# Nanobody design against a Schekmanbacteria pyridoxamine 5'-phosphate oxidase domain protein

The target is a protein from Candidatus Schekmanbacteria annotated as containing a putative pyridoxamine 5'-phosphate oxidase domain. The binding site combines strand, loop and helical residues, mixing aromatic and aliphatic surface with several charges. All structures here, and all gains, losses and ties, are computed rather than measured.

Target sequence: MAKQMTEKEIETLLNELYEGTLMLVDSDRPYGVVCWYCFNGKDIWLGLLPQGRKFECMKKNPNAAFTVFKATDDGWSSVFAEGRIEQVKDREGILIGMKLAAEKYKVPQEVLEAQVEKSAKTPDKSMTFRIKVEKLSGRKSY

Starting nanobody: QVQLQESGGGLVQAGGSLRLSCAASGSIYGILYMGWYRQAPGKQREFVAISLFFLLYTAGSVKGRFTISRDNAKNTVYLQMNSLEPEDTAVYYCNVGARTGEYWGQGTQVTVSA

A model of the two together, with the target as the first chain:
């Protein structure tokens, strides 16, 4: 039997964990990849190469989901986010994503500044993505 | 305990090359980044290079001369230093960030003679 997590519990878990599973639609087939993420209280932010099967999937169908899972001695917790994924190409959005990454992953300031400048000059090659979350829920064991 | 084993430092003439390595072992997991900093006598520690996710980045002061690479299977980061100049003389420190914590090596001396 599982029960609903509060909004605070969901945020705590998302900020605690580093990897989750991105779920994409590949025509009528599911496609999933494990990736590193950040959460800003609203949306799931991802660093991805803008190439390959995952990129082709999201260009054809931006519907996406994201899940994280944690098992402990006392049980388990899982968060599920649904929404639409997009490549972030504007300087302001890229800066938001890079600041989240810098805080969570301790990215040196010099690296952050270089990546923002590079992405701003070549927006189609931006590695910043986000899932605009439409539904966010969490379940945990009793 | 976590151990960072640094090697590859030493004395070299200007124009020469050295390759530093740093292997992480012990109770470490979930390595997020591995990188290099350096500190010359009388100066503050400065960033040299980092491997973070799929990013490999070197500081502007060493761009084109130093190359960072990483072997995730061995939890090891390398710094290939080419075209060394006397200004590169410093103690080079390995820095590793992981879910278990942040770790610093003891440092390895690199000395570049004119």
């Amino acid at each position: 039997m599982a029960k609903q997590m509060t909004e605070k519990e969901i945020e705590t878990l998302l900020n605690e964990l580093y990897e989750g599973t991105l779920m994409l639609v590949d025509s009528d087939r599911p496609y999933g990849v494990v990736c590193w993420y950040c959460f800003n209280g609203k949306d799931i932010w991802l660093g991805l190469l803008p190439q390959g099967r995952k990129f082709e999937c999201m260009k054809k169908n931006p519907n996406a989901a994201f899940t994280v899972f944690k098992a402990t001695d006392d049980g388990w917790s899982s968060v599920f986010a649904e929404g639409r994924i997009e490549q972030v190409k504007d300087r302001e959005g890229i800066l938001i994503g890079m600041k989240l990454a810098a805080e969570k992953y301790k990215v040196p300031q010099e690296v952050l500044e270089a990546q923002v400048e590079k992405s701003a000059k070549t927006p189609d090659k931006s590695m910043t993505f986000r899932i605009k979350v439409e539904k966010l829920s969490g379940r945990k064991s009793y | 305990q976590v151990q960072l084993q640094e090697s590859g430092g030493g004395l070299v003439q200007a124009g020469g090359s050295l390759r530093l390595s740093c292997a992480a072992s012990g109770s470490i997991y979930g390595i997020l980044y591995m990188g290099w900093y350096r500190q010359a006598p009388g100066k503050q520690r400065e960033f040299v290079a980092i491997s973070l996710f799929f990013l490999l980045y070197t500081a502007g002061s060493v761009k084109g001369r130093f190359t960072i690479s990483r072997d995730n299977a061995k939890n090891t980061v390398y710094l290939q230093m080419n075209s060394l100049e006397p200004e590169d003389t410093a103690v080079y420190y390995c820095n590793v960030g992981a879910r278990t914590g942040e770790y610093w090596g003891q440092g390895t001396q690199v000395t570049v003679s004119a």

Numbering runs sequentially along each chain, not by an antibody scheme. At the start, the binder's CDR1 lies against target Tyr18, Trp36, Tyr105 and Lys106. Its CDR2 spans a largely nonpolar surface running from target Trp36, Leu48, Leu49 and Met127 to the helix bearing Glu110, Val111, Ala114 and Gln115. Framework Phe47 and Gly60 meet the start of that helix, and CDR3 reaches target Tyr18 and Glu19. Mutations are always in the binder, and each design is compared with its parent, the best design up to that point.

## 1. F53Q+L55I+R99K

The binder carrying F53Q+L55I+R99K is predicted to outperform the starting nanobody. In CDR2, Phe53 lies against target Trp36 and Tyr105; Gln53 keeps Trp36, leaves Tyr105 and hydrogen bonds to the backbone of target Gly47. Ile55 touches target Gln115 and Met127, as leucine does. In CDR3, Lys99 preserves the arginine's contact with target Tyr18 and its salt bridge to Glu19. Binder Phe47 loses touch with target Glu110.

The new hydrogen bond may help, but the gain cannot be assigned to any one mutation. All three are carried forward.

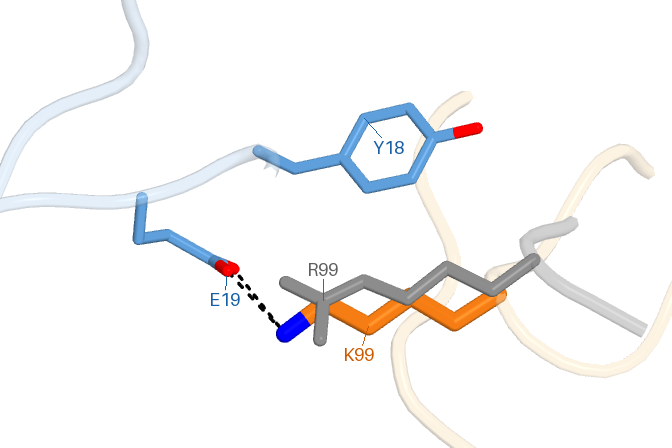
R99K beside target Tyr18 and Glu19, with the old side chain in gray, the new one in orange and target residues in blue. These views use one predicted model apiece and draw its polar contacts as dashes; the text follows the consensus of the predictions, so the two can differ.

## 2. Y33F+L52P+Y57L

When Y33F+L52P+Y57L is applied, predicted binding weakens sharply. The complex cannot be modelled reliably, so only the parent's contacts are known. There, CDR1 Tyr33 touches target Lys106, CDR2 Leu52 sits against Trp36 and Val107, and CDR2 Tyr57 covers Glu110, Val111 and Ala114 while hydrogen bonding to Glu110. Leucine cannot make that bond, and proline may distort the loop, but the causes are not separable. The parent stays.

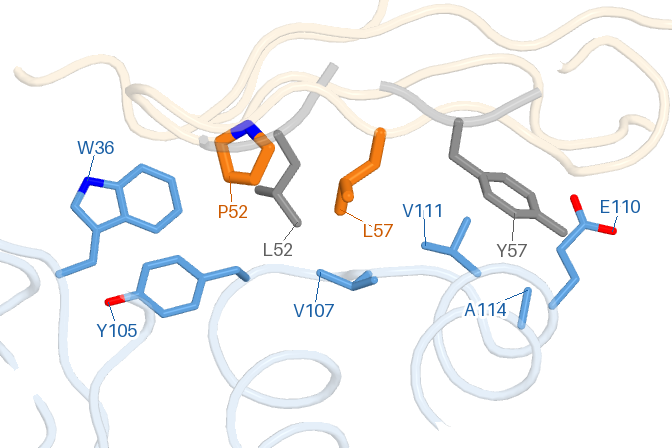
Y57L and L52P with target Trp36, Tyr105, Val107, Glu110, Val111 and Ala114.

## 3. Q53R

The expectation is that Q53R weakens binding. Arginine keeps the glutamine's contact with target Trp36 and its hydrogen bond to the Gly47 backbone, and binder Phe47 regains target Glu110. The contacts therefore do not explain the loss. One possibility is the cost of placing a charge in a largely nonpolar spot without an acidic partner. Gln53 is kept.

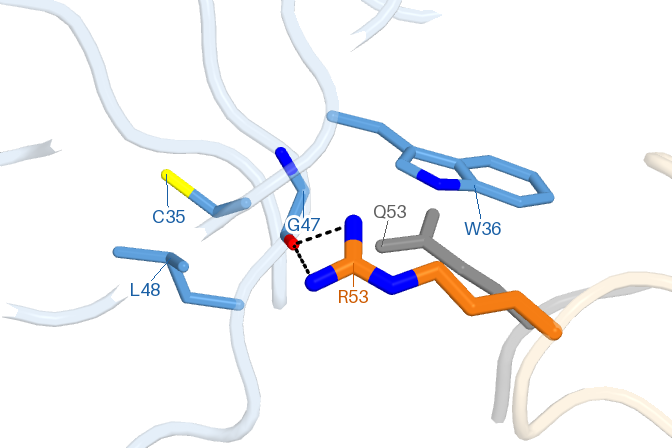
Q53R near target Cys35, Trp36, Gly47 and Leu48.

## 4. L52I

With L52I, the modelled association seems to hold. This CDR2 position stays against target Trp36 and trades Val107 for Tyr105. The two isomers have the same volume and similar hydrophobicity, so one nonpolar contact plausibly substitutes for another. With no clear gain, Leu52 remains.

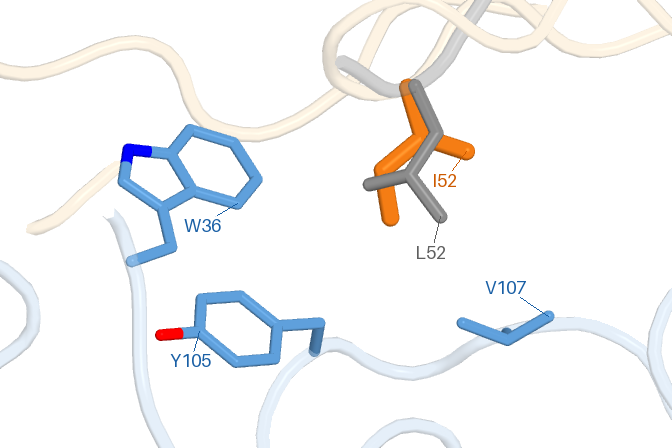
L52I among target Trp36, Tyr105 and Val107.

## 5. I55Q

The I55Q variant is predicted to be a far worse binder than the parent. Ile55 touches target Gln115 and Met127, whereas glutamine keeps only Met127. Its neighbours shift too: binder Gln53 loses its bond to target Gly47, and binder Tyr57 leaves Glu110 to touch and hydrogen bond with Gln115. Binder Phe47 picks up Glu110.

A polar amide seems poorly suited to this spot beside methionine, and the disturbance appears to spread along CDR2. Ile55 stays.

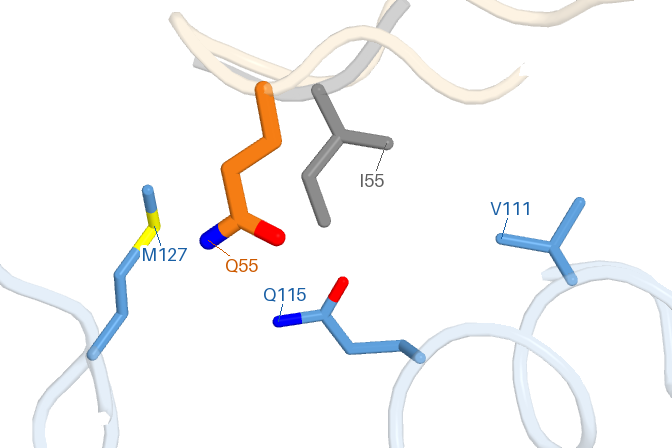
I55Q with target Val111, Gln115 and Met127.

## 6. L32V

The binder carrying L32V is predicted to underperform the parent. In CDR1, both leucine and valine touch the aromatic cluster of target Tyr18, Trp36 and Tyr105. Since the partners are unchanged, they offer no direct explanation, though the shorter valine may fill the space between the rings less completely. Leu32 is retained.

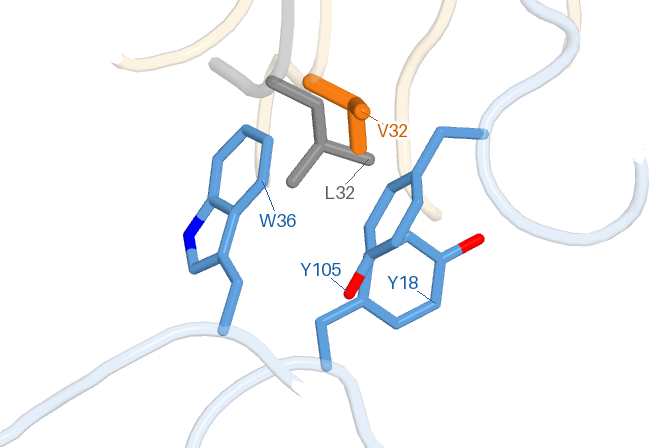
L32V against target Tyr18, Trp36 and Tyr105.

## 7. I50V+L52Y+Y57R

When I50V+L52Y+Y57R is applied, binding is expected to weaken greatly. No dependable placement of the binder emerges. In the parent, these CDR2 residues cover a continuous surface: Ile50 meets target Pro108, Leu52 meets Trp36 and Val107, and Tyr57 lies along the Glu110 helix. Shrinking the first, enlarging the second and charging the third may together spoil the fit, with the share of each unknown. None is adopted.

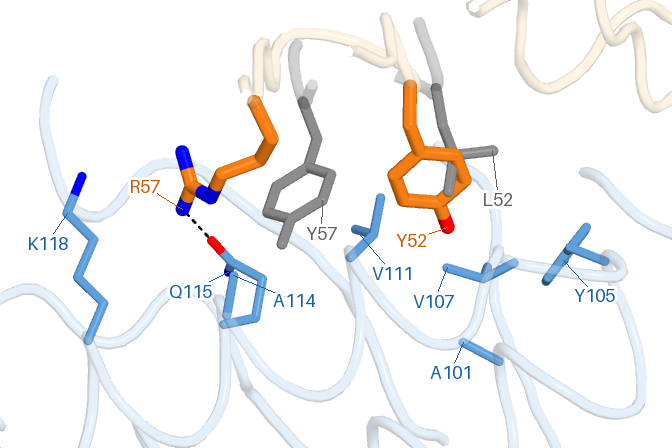
Y57R and L52Y with target Ala101, Tyr105, Val107, Val111, Ala114, Gln115 and Lys118.

## 8. L52W+F54N+A59L

The prediction is that L52W+F54N+A59L weakens binding. In CDR2, Trp52 keeps target Val107 and reaches Met98, Ala101 and Tyr105, but leaves Trp36. Phe54 rests against target Leu48 and Leu49, while Asn54 finds no lasting partner. Ala59 only grazes target Glu110, and Leu59 makes no stable contact.

Binder Ile50 gains target Val111, but the hydrogen bonds from binder Gln53 to Gly47 and from binder Gly60 to Glu110 disappear. Uncovering the leucine patch is a plausible cost, although it is not tested alone. The parent is unchanged.

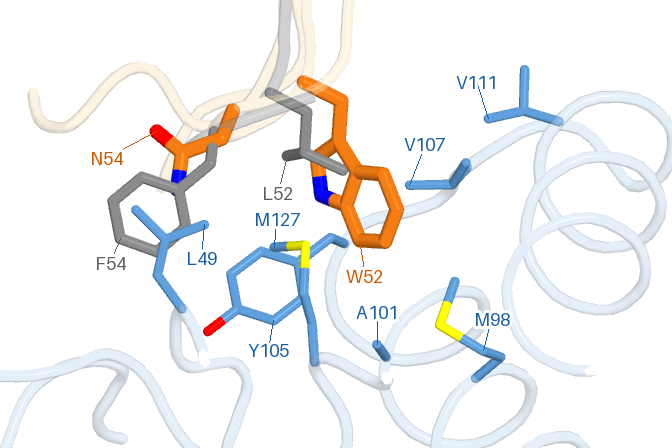
L52W and F54N with target Leu49, Met98, Ala101, Tyr105, Val107, Val111 and Met127.

## 9. G97Q

With G97Q, the computed association seems to improve. Gly97 in CDR3 has no side chain and no consistent contact, while glutamine reaches target Lys106. Binder Tyr33 also gains a hydrogen bond to the Lys106 backbone and contact with Pro108, and binder Phe47 touches Glu110 again.

Filling the space with a neutral polar side chain may settle the binder against this target loop. The bond from binder Gln53 to target Gly47 is lost, which suggests it is dispensable. G97Q joins the parent.

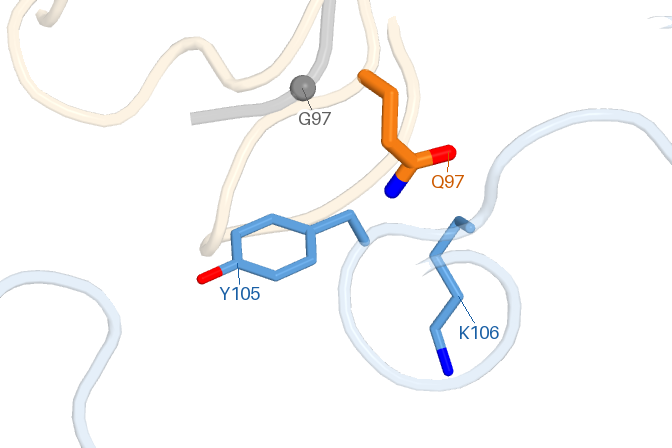
G97Q next to target Tyr105 and Lys106.

## 10. Y33H

The Y33H variant is predicted to be a far better binder than the parent. Tyr33 in CDR1 touches target Lys106 and Pro108 and hydrogen bonds to the Lys106 backbone. Histidine gives up that packing and bonds to the backbone of both Tyr105 and Lys106.

The compact ring, with nitrogens that can donate or accept hydrogen bonds, probably matches this exposed backbone better than the long tyrosine. Polar fit seems to count for more than bulk here. His33 is carried forward.

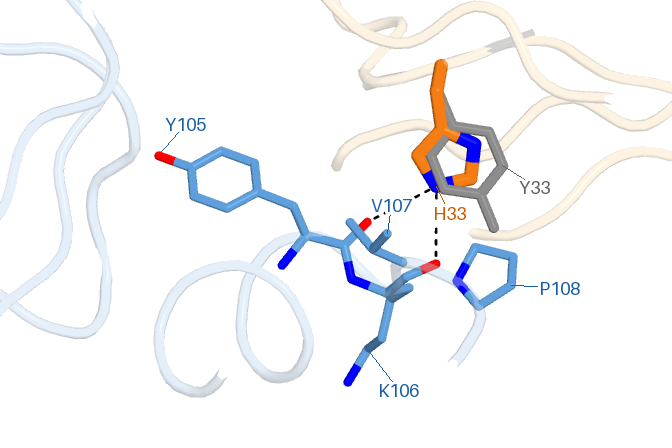
Y33H beside target Tyr105, Lys106, Val107 and Pro108.

## 11. Q97K

The binder carrying Q97K is predicted to underperform the parent. Lysine touches target Lys106 just as glutamine does, so no contact is lost. A positive charge beside another lysine is a likely liability, whereas glutamine fills the space without it. Gln97 stays.

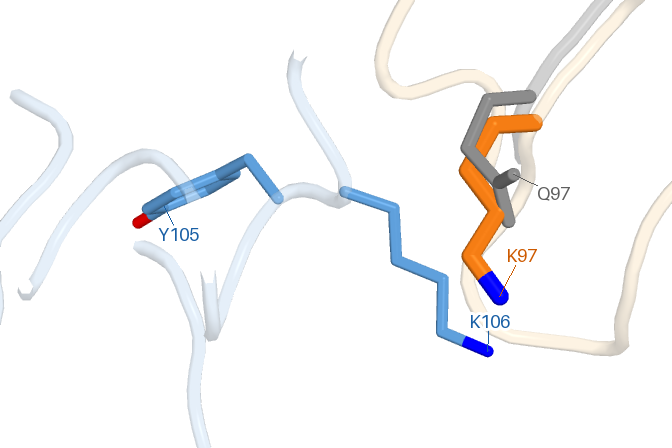
Q97K next to target Tyr105 and Lys106.

## 12. L52I

When L52I is applied to the current parent, predicted binding should persist about unchanged. Isoleucine keeps target Trp36 and drops Val107, this time without gaining Tyr105. Together with design 4, this suggests that either isomer serves against Trp36 and that the Val107 contact matters little. Leu52 remains.

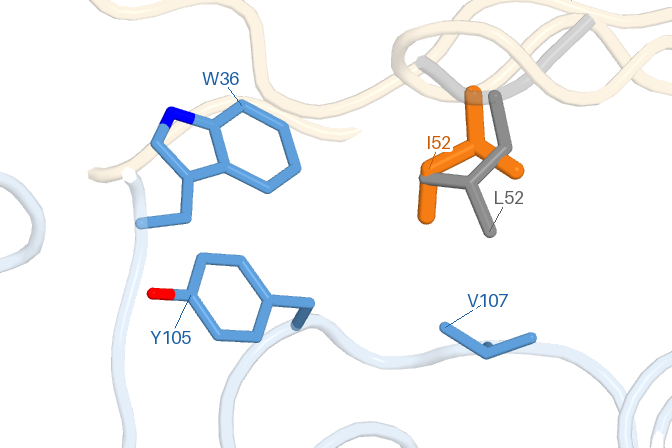
L52I in the updated parent, with target Trp36, Tyr105 and Val107.

## 13. Y57R

The expectation is that Y57R weakens binding. Arginine still lies against target Val111 and Ala114, but it loses the tyrosine's packing and hydrogen bond with Glu110. It forms no salt bridge to that glutamate and instead brings its charge close to target Lys118. The lost bond and the repulsion probably both contribute, and this mutation may account for part of the loss in design 7. Tyr57 is kept.

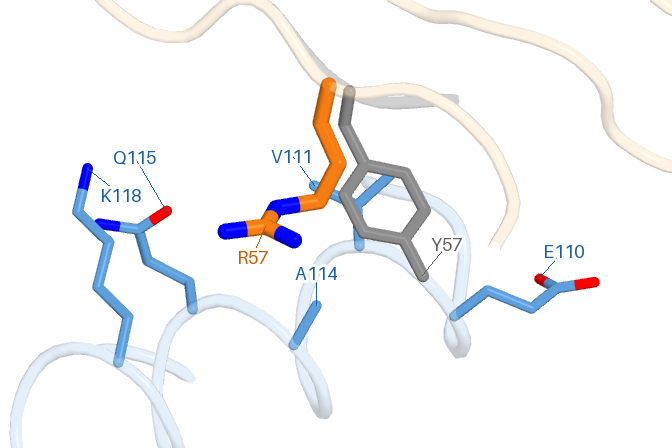
Y57R along target Glu110, Val111, Ala114, Gln115 and Lys118.

## 14. L32V+F54Y+Y57N

With L32V+F54Y+Y57N, the modelled association seems to deteriorate severely. Val32 keeps its aromatic partners. Tyr54 holds target Leu48 and Leu49 but loses the phenylalanine's contact with Met127. Asn57 touches only target Val111, giving up Ala114 and Glu110, and the backbone bond from binder Gly60 to Glu110 also goes.

L32V is unfavorable alone in design 6, and the reduced hold on the helix probably adds to that. The effect of the extra hydroxyl at 54 cannot be separated out. The parent stands.

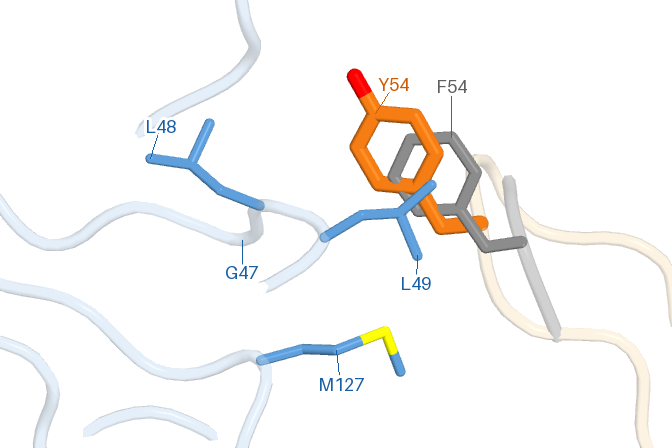
F54Y with target Gly47, Leu48, Leu49 and Met127.

## 15. L32F

The L32F variant is predicted to be about as good a binder as the parent. Phenylalanine meets the same target Tyr18, Trp36 and Tyr105. Set beside the valine result, this suggests that the cluster needs a hydrophobic side chain with at least leucine's reach but gives no extra reward for a ring. Leu32 stays.

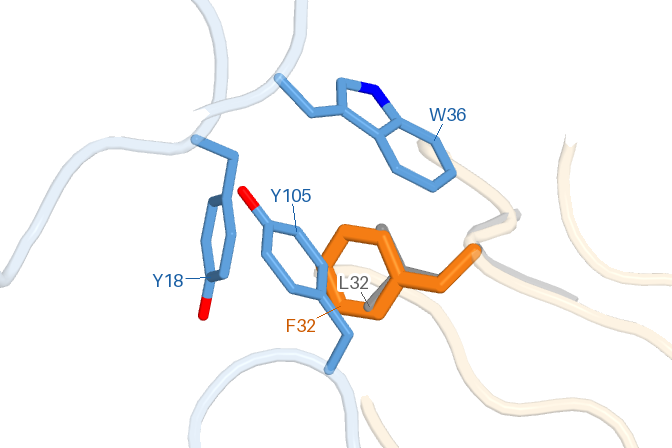
L32F against target Tyr18, Trp36 and Tyr105.

## 16. T58V

The binder carrying T58V is predicted to match the parent. Thr58 in CDR2 only brushes target Glu110, and the similarly shaped valine has no persistent contact. The position appears too peripheral for its hydroxyl to matter. Thr58 is retained.

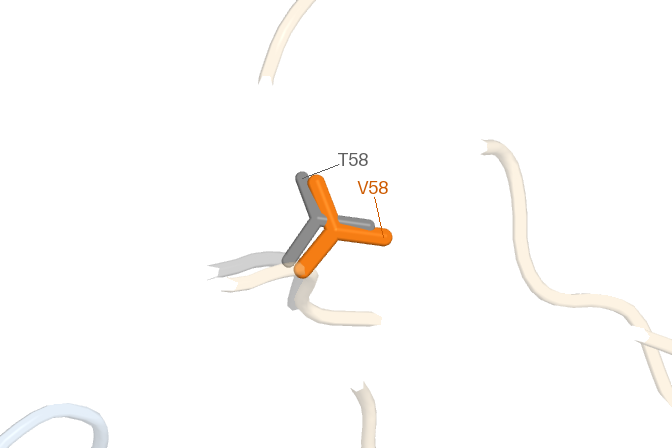
T58V, with no target residue near enough to be drawn.

## 17. I55V

When I55V is applied, binding is expected to stay about the same. Valine keeps target Gln115 and loses Met127. Glutamine in design 5 keeps Met127 yet fares much worse, so nonpolar character seems more important here than reaching the methionine. Ile55 remains.

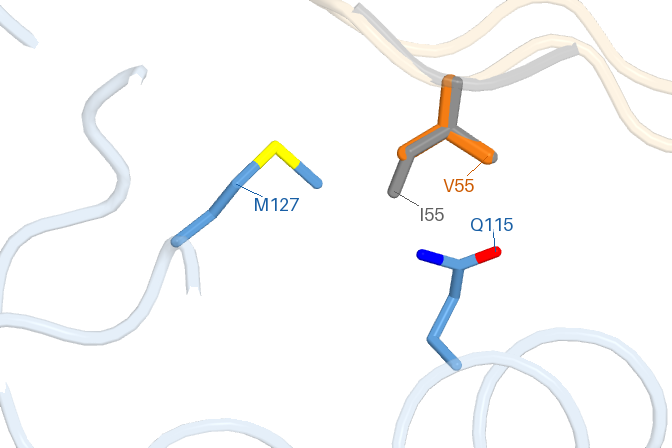
I55V with target Gln115 and Met127.

## The best design

The best binder is design 10, which carries Y33H+F53Q+L55I+G97Q+R99K. It is predicted to bind far better than the starting nanobody, and its interface is modelled with confidence.

Final sequence: QVQLQESGGGLVQAGGSLRLSCAASGSIYGILHMGWYRQAPGKQREFVAISLQFILYTAGSVKGRFTISRDNAKNTVYLQMNSLEPEDTAVYYCNVQAKTGEYWGQGTQVTVSA

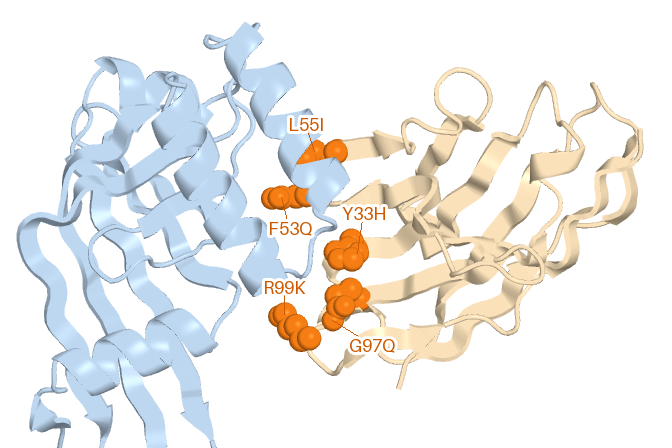
The whole final complex, with the target in pale blue, the binder in pale orange and side chains that differ from the start as orange spheres.

## What this target wants from a binder

The predictions favor a hydrophobic core on the binder. Position 32 suits leucine or phenylalanine against target Tyr18, Trp36 and Tyr105. Position 52 takes leucine or isoleucine against Trp36, and position 55 takes isoleucine or valine beside Gln115. Phe54 covers target Leu48, Leu49 and Met127, though it is never varied alone. Binder Phe47 and Ile50 cover target Pro108 and Val111.

Around that core, they favor well-placed polar groups. His33, bonding to the backbone of target Tyr105 and Lys106, gives the largest predicted gain, and neutral Gln97 helps beside Lys106. Tyr57 both covers the helix and bonds to target Glu110, as does the backbone of binder Gly60. Gln53 rests against target Trp36 and Lys99 pairs with Glu19, although neither has a separately established benefit over the starting residue.

The predictions disfavor positive charge at binder positions 53, 57 and 97, the last two of which lie near target lysines. They also disfavor valine at 32 and glutamine at 55. Every design that changes several CDR2 residues including 52, 54 or 57 loses predicted binding, so these positions are best varied one at a time.